Side-chain changes in a minibinder against RecX

The target is the regulatory protein RecX from Haemophilus influenzae, and the starting design is a helical minibinder of 69 residues.

Target sequence: MSSLAFNYIVNLLSRREYSEFELRNKMQEKNFSEEEIDEALSRCQAKNWQSDRRFSENYLNSRVQKGYGVGRIRQELRQLKGVSSDIIDEVLMESEIDWYEMAENLLRKKFPNYNEQQTPKMKQKIWQYMLSHGFRSDEFADLIGQNQSEWD

Starting design: PSKEEEEKEKIYIAELLLIIMLRRVREEPDKAIFKAKMFGPSKEDLEEALKKIKKIIKDGLEDIEEALQ

The predicted pose of the binder on its target:
Amino acid sequence: MSSLAFNYIVNLLSRREYSEFELRNKMQEKNFSEEEIDEALSRCQAKNWQSDRRFSENYLNSRVQKGYGVGRIRQELRQLKGVSSDIIDEVLMESEIDWYEMAENLLRKKFPNYNEQQTPKMKQKIWQYMLSHGFRSDEFADLIGQNQSEWD
Amino acid sequence: PSKEEEEKEKIYIAELLLIIMLRRVREEPDKAIFKAKMFGPSKEDLEEALKKIKKIIKDGLEDIEEALQ
């Protein structure tokens, strides 16, 4: 009943969730044939032991807790983890995450004075930091210096 | 492979399946707590989490029993 390919993949899955793409890469590195890989993955997916959707849900929650924005998470799931765009879109939609709130949380943590008057150099630093974390400018830009009084 | 070797492999696979089941069960409260922090507590969300946990355990126990046969 068991094969070496199947036993290998079950062992990996006992340690954490994996995307199908990640598992294919690891199994190819171990020189399993494409036929062996397909058969083992099909068995695990039929039993729901492996699921790109479940992997993506777990990945999303982990990356959000580390302060990453939607743009970076989409890119990582698609480009690094090989998850289909349809699954990524579904997972993001069902999560109902408020990315504007997430952006403010990161700003508060990393730049405690973000809402006070900022020099142009500091504004650029904050912008670059937030963009590098995958947030869109409309999610954070209006928060920078928001406490500036129209009477100042 | 001997009958003894086949039995040891079945036990090993069953142990891995148990670990998979428990890991998945453990992940559901973390998801529910995260959702409650974002949107506030919800009876419906808790009932959904419990339903998922029950299914994970039921399916996992069936898989383990099958592996040992």

The binder's first helix makes most of the contacts. Its Glu9, Tyr12, Ile13, Leu16, Ile19 and Ile20 lie along the target's N-terminal helix, and Leu17 rests on target Trp49. Further along, binder Arg23 forms a salt bridge with target Glu17, Glu27 and Lys31 hydrogen-bond to target Asn58, and Phe34, Met38 and Phe39 cover a patch around target Val64 and Ile97. From the second helix, Asp63 and Glu66 pair with target Lys47.

Every structure and outcome here is computed, with no binding tested by experiment. Each round changes the working design, meaning the best binder so far, and is compared with it.

Round 1 tries Leu17→Glu + Ile20→Val, and the variant ranks far worse. Both new side chains keep the old contacts, and Val20 also reaches target Trp49, so no lost contact explains the drop. One possibility is that a carboxylate against the tryptophan ring sheds water without gaining a charged partner, although the smaller valine may contribute.

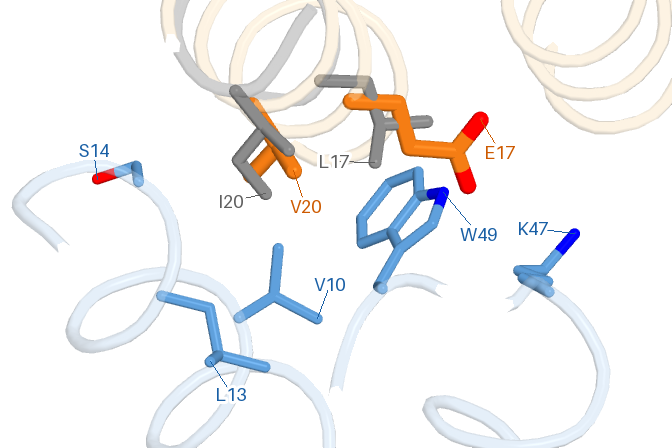
Leu17→Glu and Ile20→Val near target Leu13, Ser14 and Trp49, with old side chains in gray, new ones in orange and target residues in blue. Here and below, any dashes link polar atoms that lie close in one sampled model; the description keeps to bonds found in a majority of the models.

In round 2, Lys31→Asn + Asp63→Arg gives a much poorer predicted binder. The complex cannot be placed reliably, so the new contacts are unknown. Lys31 had bonded to target Asn58, and Asp63 to target Lys47 and Trp49. Putting a positive arginine beside that lysine is a plausible cause, though it is not tested alone.

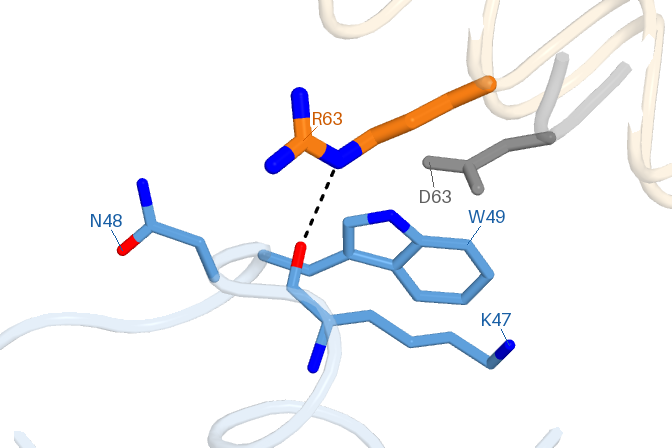
Asp63→Arg with target Lys47, Asn48 and Trp49.

Round 3 combines Leu16→Phe + Glu27→Arg + Lys31→Met and ranks worse. Phe16 gives up target Asn11 while reaching Leu13, Ser14 and Trp49. Arg27 only grazes target Asn58 and Met31 lies against Asn61, so the hydrogen bonds to Asn58 disappear. The added nonpolar contact may not repay the polar loss.

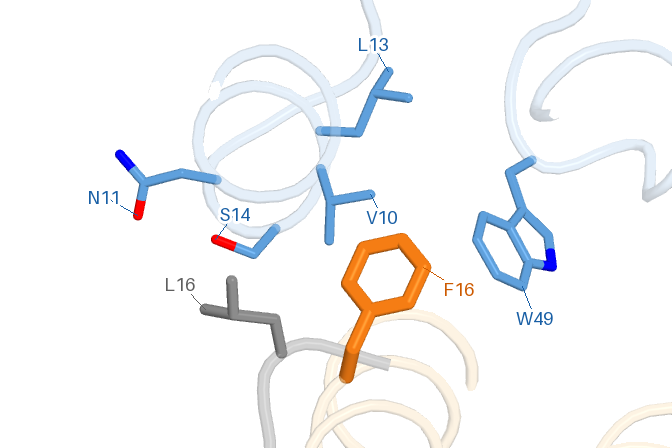
Leu16→Phe among target Val10, Asn11, Leu13, Ser14 and Trp49.

With Ile13→Val + Phe34→Arg in round 4, predicted binding is weaker. The shorter Val13 scarcely reaches target Asn7, which isoleucine had covered. Arg34 hydrogen-bonds to target Asn61 but leaves Val64 and Gln65, and binder Lys31 loses its bond to Asn58. Both changes reduce close packing, and either could be responsible.

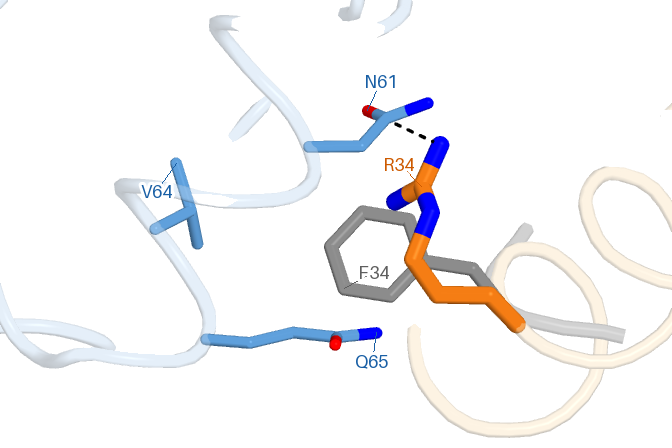
Phe34→Arg beside target Asn61, Val64 and Gln65.

Round 5 introduces Leu16→Arg + Ile19→Phe, and the variant ranks better. Arg16 keeps leucine's contacts with target Val10 and Asn11, extends to Ser14 and adds a hydrogen bond to Asn11. Phe19 lies over Ser14 as isoleucine did, while binder Tyr12 and Ile13 settle against target Asn7 and Phe6, respectively. A hydrogen-bonding side chain may suit this partly polar surface, but the credit cannot be divided. Both changes enter the working design.

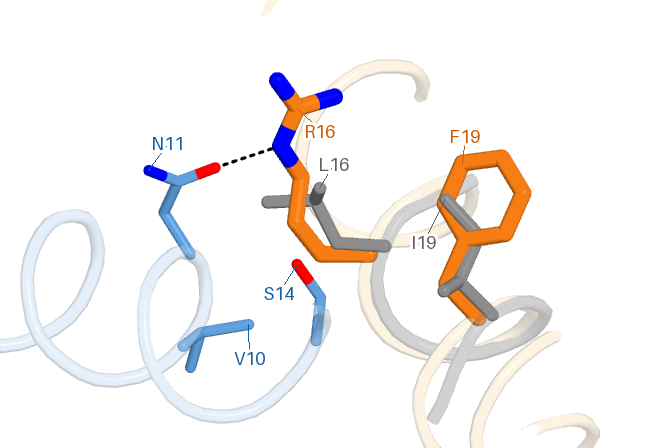
Leu16→Arg and Ile19→Phe along target Val10, Asn11 and Ser14.

Glu9→Asn + Arg24→Met + Glu47→Leu, in round 6, makes predicted binding stronger. Binder Arg24 had pressed against target Arg54, positive against positive, and methionine keeps that contact without the charge. Relief of repulsion is a reasonable explanation, although binder Arg23 now sits near Arg54. Asn9 keeps the hydrogen bond to target Asn7 but not to Ser2, and binder position 47 has no lasting contact before or after. All three changes are carried forward.

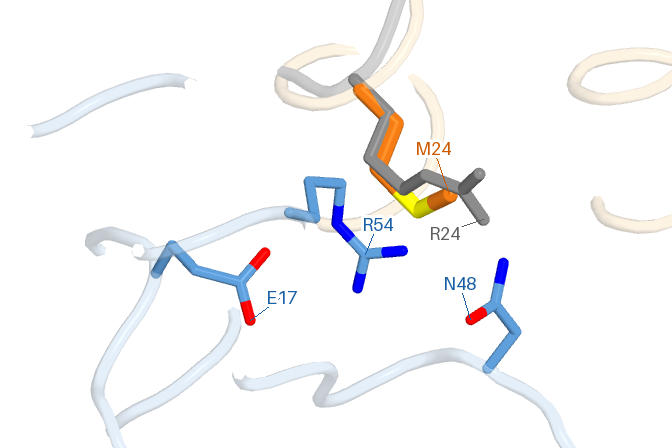
Arg24→Met with target Glu17, Asn48 and Arg54.

Round 7 tests Glu27→Asp + Phe34→Tyr, which ranks about level with the working design. Asp27 still bonds to target Asn58 and still lies near the like-charged Glu17. Tyr34 holds target Val64 and Gln65 but lets go of Asn61, which binder Lys31 now touches while also bonding to Asn58. The chemistry is largely conserved, and neither change is kept.

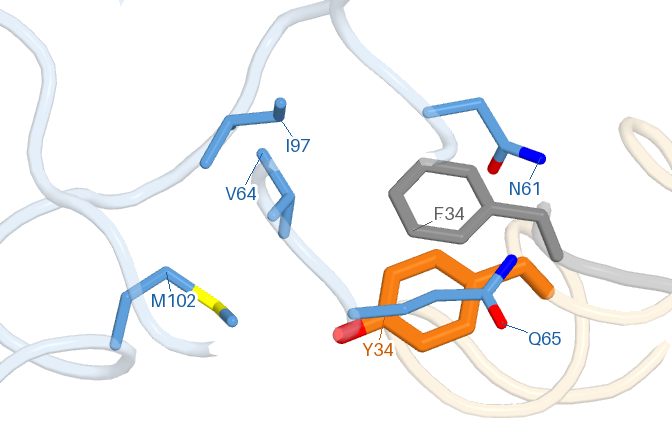
Phe34→Tyr near target Asn61, Val64, Gln65, Ile97 and Met102.

In round 8, Phe34→Tyr + Phe39→Asn leaves predicted binding essentially unchanged. Tyr34 sits as in the previous round, and Asn39 loses the contact that phenylalanine made with target Glu96. That contact apparently adds little, and the working design stays as it is.

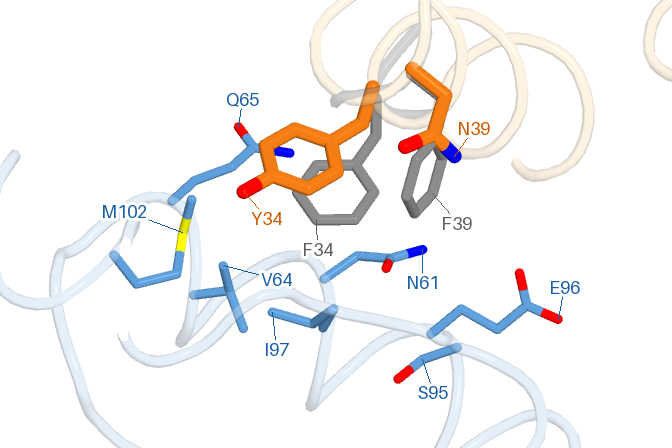
Phe34→Tyr and Phe39→Asn, with target residues including Val64, Gln65, Glu96 and Ile97.

Round 9, Asn9→Met + Lys31→Glu, ranks far worse. Met9 cannot reproduce the hydrogen bond to target Asn7. In the working design Lys31 forms a salt bridge with target Glu57, whereas Glu31 carries the wrong charge for that and only brushes Asn61. Binder Tyr12, Met38 and Phe39 also lose contacts, which suggests loosening at both ends of the helix.

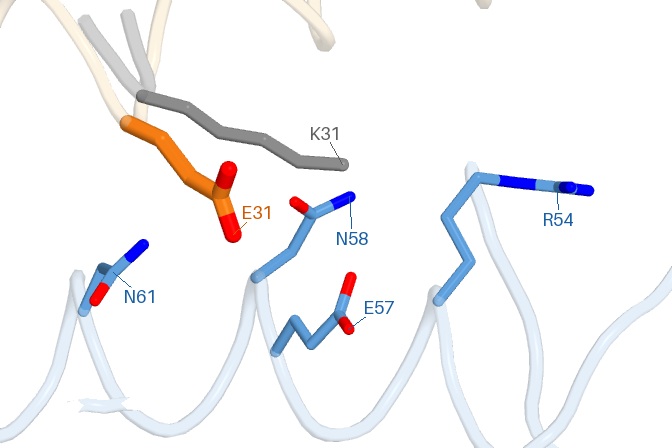
Lys31→Glu near target Arg54, Glu57, Asn58 and Asn61.

Round 10 brings Glu27→Tyr + Phe34→Met, an equally good predicted binder. Tyr27 removes the like-charge pairing with target Glu17, spreads across Arg54, Glu57 and Asn58, and hydrogen-bonds to Glu57 in place of Asn58. Met34 covers the same residues as phenylalanine. The extra contacts bring no net gain, and the pair is not adopted.

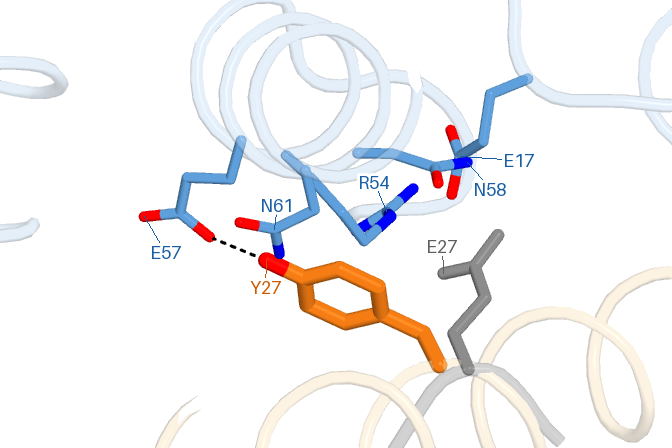
Glu27→Tyr among target Glu17, Arg54, Glu57, Asn58 and Asn61.

After Arg16→Asn + Asp45→Asn in round 11, the design ranks better. Asn16 keeps arginine's contacts with target Val10, Asn11 and Ser14, and now hydrogen-bonds to Ser14 as well as Asn11. Binder Ile20 also reaches target Val10. A short amide, able to donate and accept hydrogen bonds, seems to fit here. Position 45 stays out of steady contact, though an indirect effect is possible. Both changes join the working design.

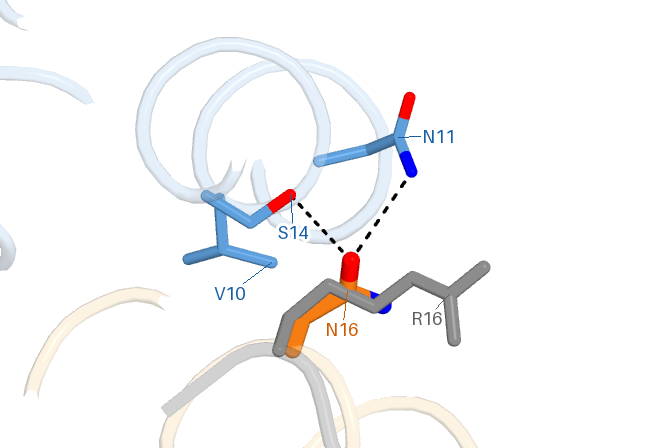
Arg16→Asn beside target Val10, Asn11 and Ser14.

For round 12 the changes are Leu17→Asn + Glu27→Asp + Phe34→Tyr, and predicted binding is much weaker. Asn17 still touches target Trp49, but binder Ile13 leaves target Phe6 and Asn7, and Asn16 loses its bond to Asn11. Asp27 keeps its bond to Asn58, and Tyr34 again leaves Asn61. Those two changes were neutral together on an earlier working design, so suspicion falls on Asn17, the second polar residue tried against Trp49.

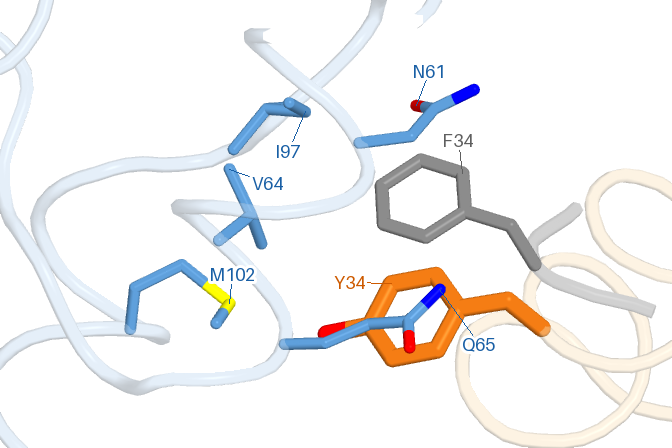
Phe34→Tyr with target Asn61, Val64, Gln65, Ile97 and Met102.

Round 13 applies Phe19→Val + Phe34→Ile + Glu66→Asp and yields a far poorer predicted binder. Val19 still meets target Ser14, but Ile34 misses Val64, the shorter Asp66 loses the salt bridge to Lys47, and binder Met38 slips off target Met102. All three side chains shrink, and this round cannot show which matters most.

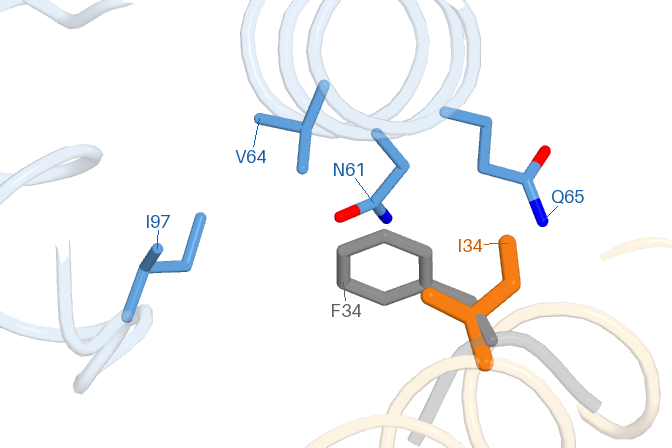
Phe34→Ile near target Asn61, Val64, Gln65 and Ile97.

Leu17→Val + Glu66→Asp, in round 14, ranks about the same. Val17 preserves a nonpolar contact with target Trp49, while Asp66 hardly reaches Lys47. The salt bridge from position 66 therefore looks dispensable, which points to position 19 or 34 for the previous round's loss. Neither change is retained.

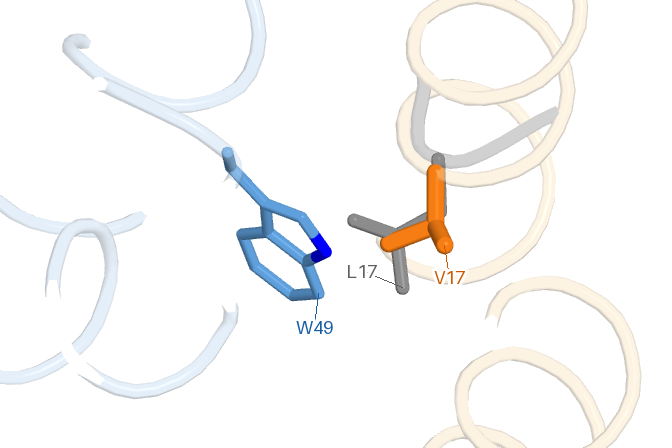
Leu17→Val against target Trp49.

In round 15, Leu17→Ile + Met38→Asp ranks far worse. Ile17 stays on target Trp49, whereas Asp38 abandons the nonpolar Ile97 and Met102 that methionine covered. Binder Ile20 also loses target Val10, and new contacts with the target's N-terminus evidently do not compensate. Since valine was tolerated at position 17, the charge at 38 is the likelier cause.

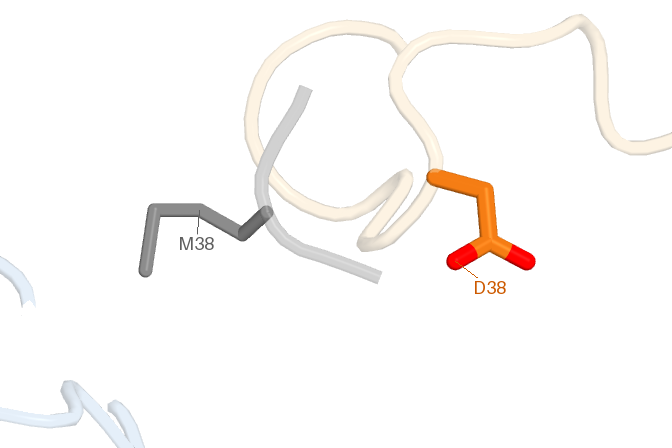
Met38→Asp, with the old binder laid onto the new pose and no target residue close enough to draw.

Round 16 makes Asn9→Glu + Phe34→Trp + Asp63→Glu, and predicted binding is weaker. Glu9 still bonds to target Asn7, and Trp34 adds contact with Ile97. Glu63 keeps the salt bridge to target Lys47 but loses the hydrogen bond to Trp49. Binder Asn16 also parts from target Ser14, and Glu66 loses its salt bridge. The larger side chains may shift the binder slightly, but no single cause is isolated.

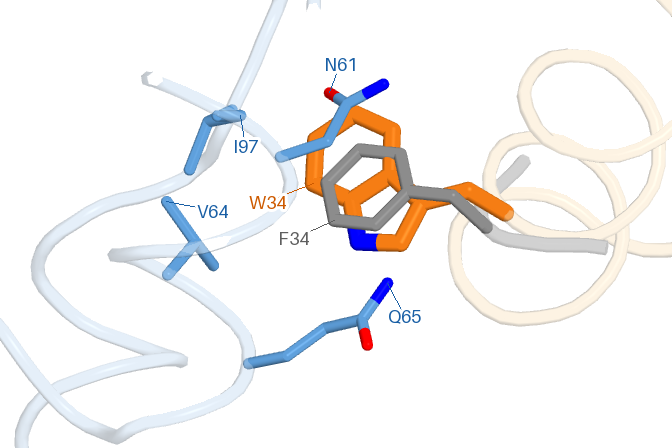
Phe34→Trp with target Asn61, Val64, Gln65 and Ile97.

The best design is the one from round 11, carrying Glu9→Asn + Leu16→Asn + Ile19→Phe + Arg24→Met + Asp45→Asn + Glu47→Leu relative to the start. It ranks far better than the starting design, and its interface is predicted with confidence.

Final design: PSKEEEEKNKIYIAENLLFIMLRMVREEPDKAIFKAKMFGPSKENLLEALKKIKKIIKDGLEDIEEALQ

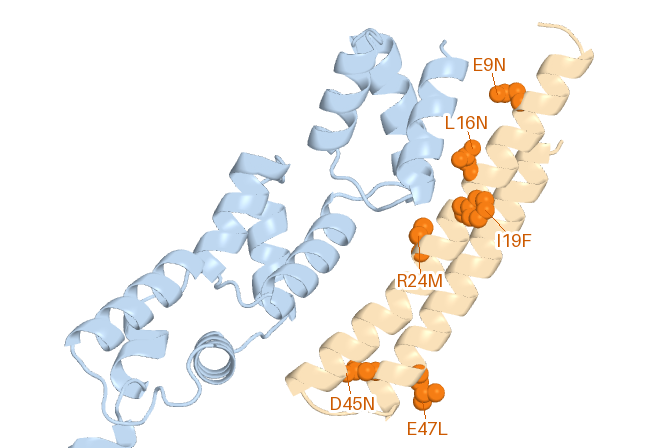
The final complex, with the target in pale blue, the binder in pale orange and the side chains that differ from the start as orange spheres.

The predictions favor a binder that matches RecX patch by patch, though the changes came in groups and each preference is an inference. Along the target's N-terminal helix, they favor small amides at binder positions 9 and 16, bonding to target Asn7, Asn11 and Ser14, with nonpolar Ile13, Phe19 and Ile20 around them. Target Trp49 is best met by an aliphatic residue such as leucine or valine at binder position 17, and by Asp63, which also pairs with target Lys47.

Toward the other end, the favored binder keeps Arg23 against target Glu17 and Lys31 against Glu57, with neutral Met24 beside Arg54. Phenylalanine, tyrosine or methionine at position 34 covers target Val64, and Met38 covers Ile97 and Met102. Binder positions 27, 39 and 66 appear more forgiving. The predictions weigh against polar residues at 17, acids at 31 or 38 and a positive charge at 63, and they do not reward extra contacts that come at the expense of existing hydrogen bonds.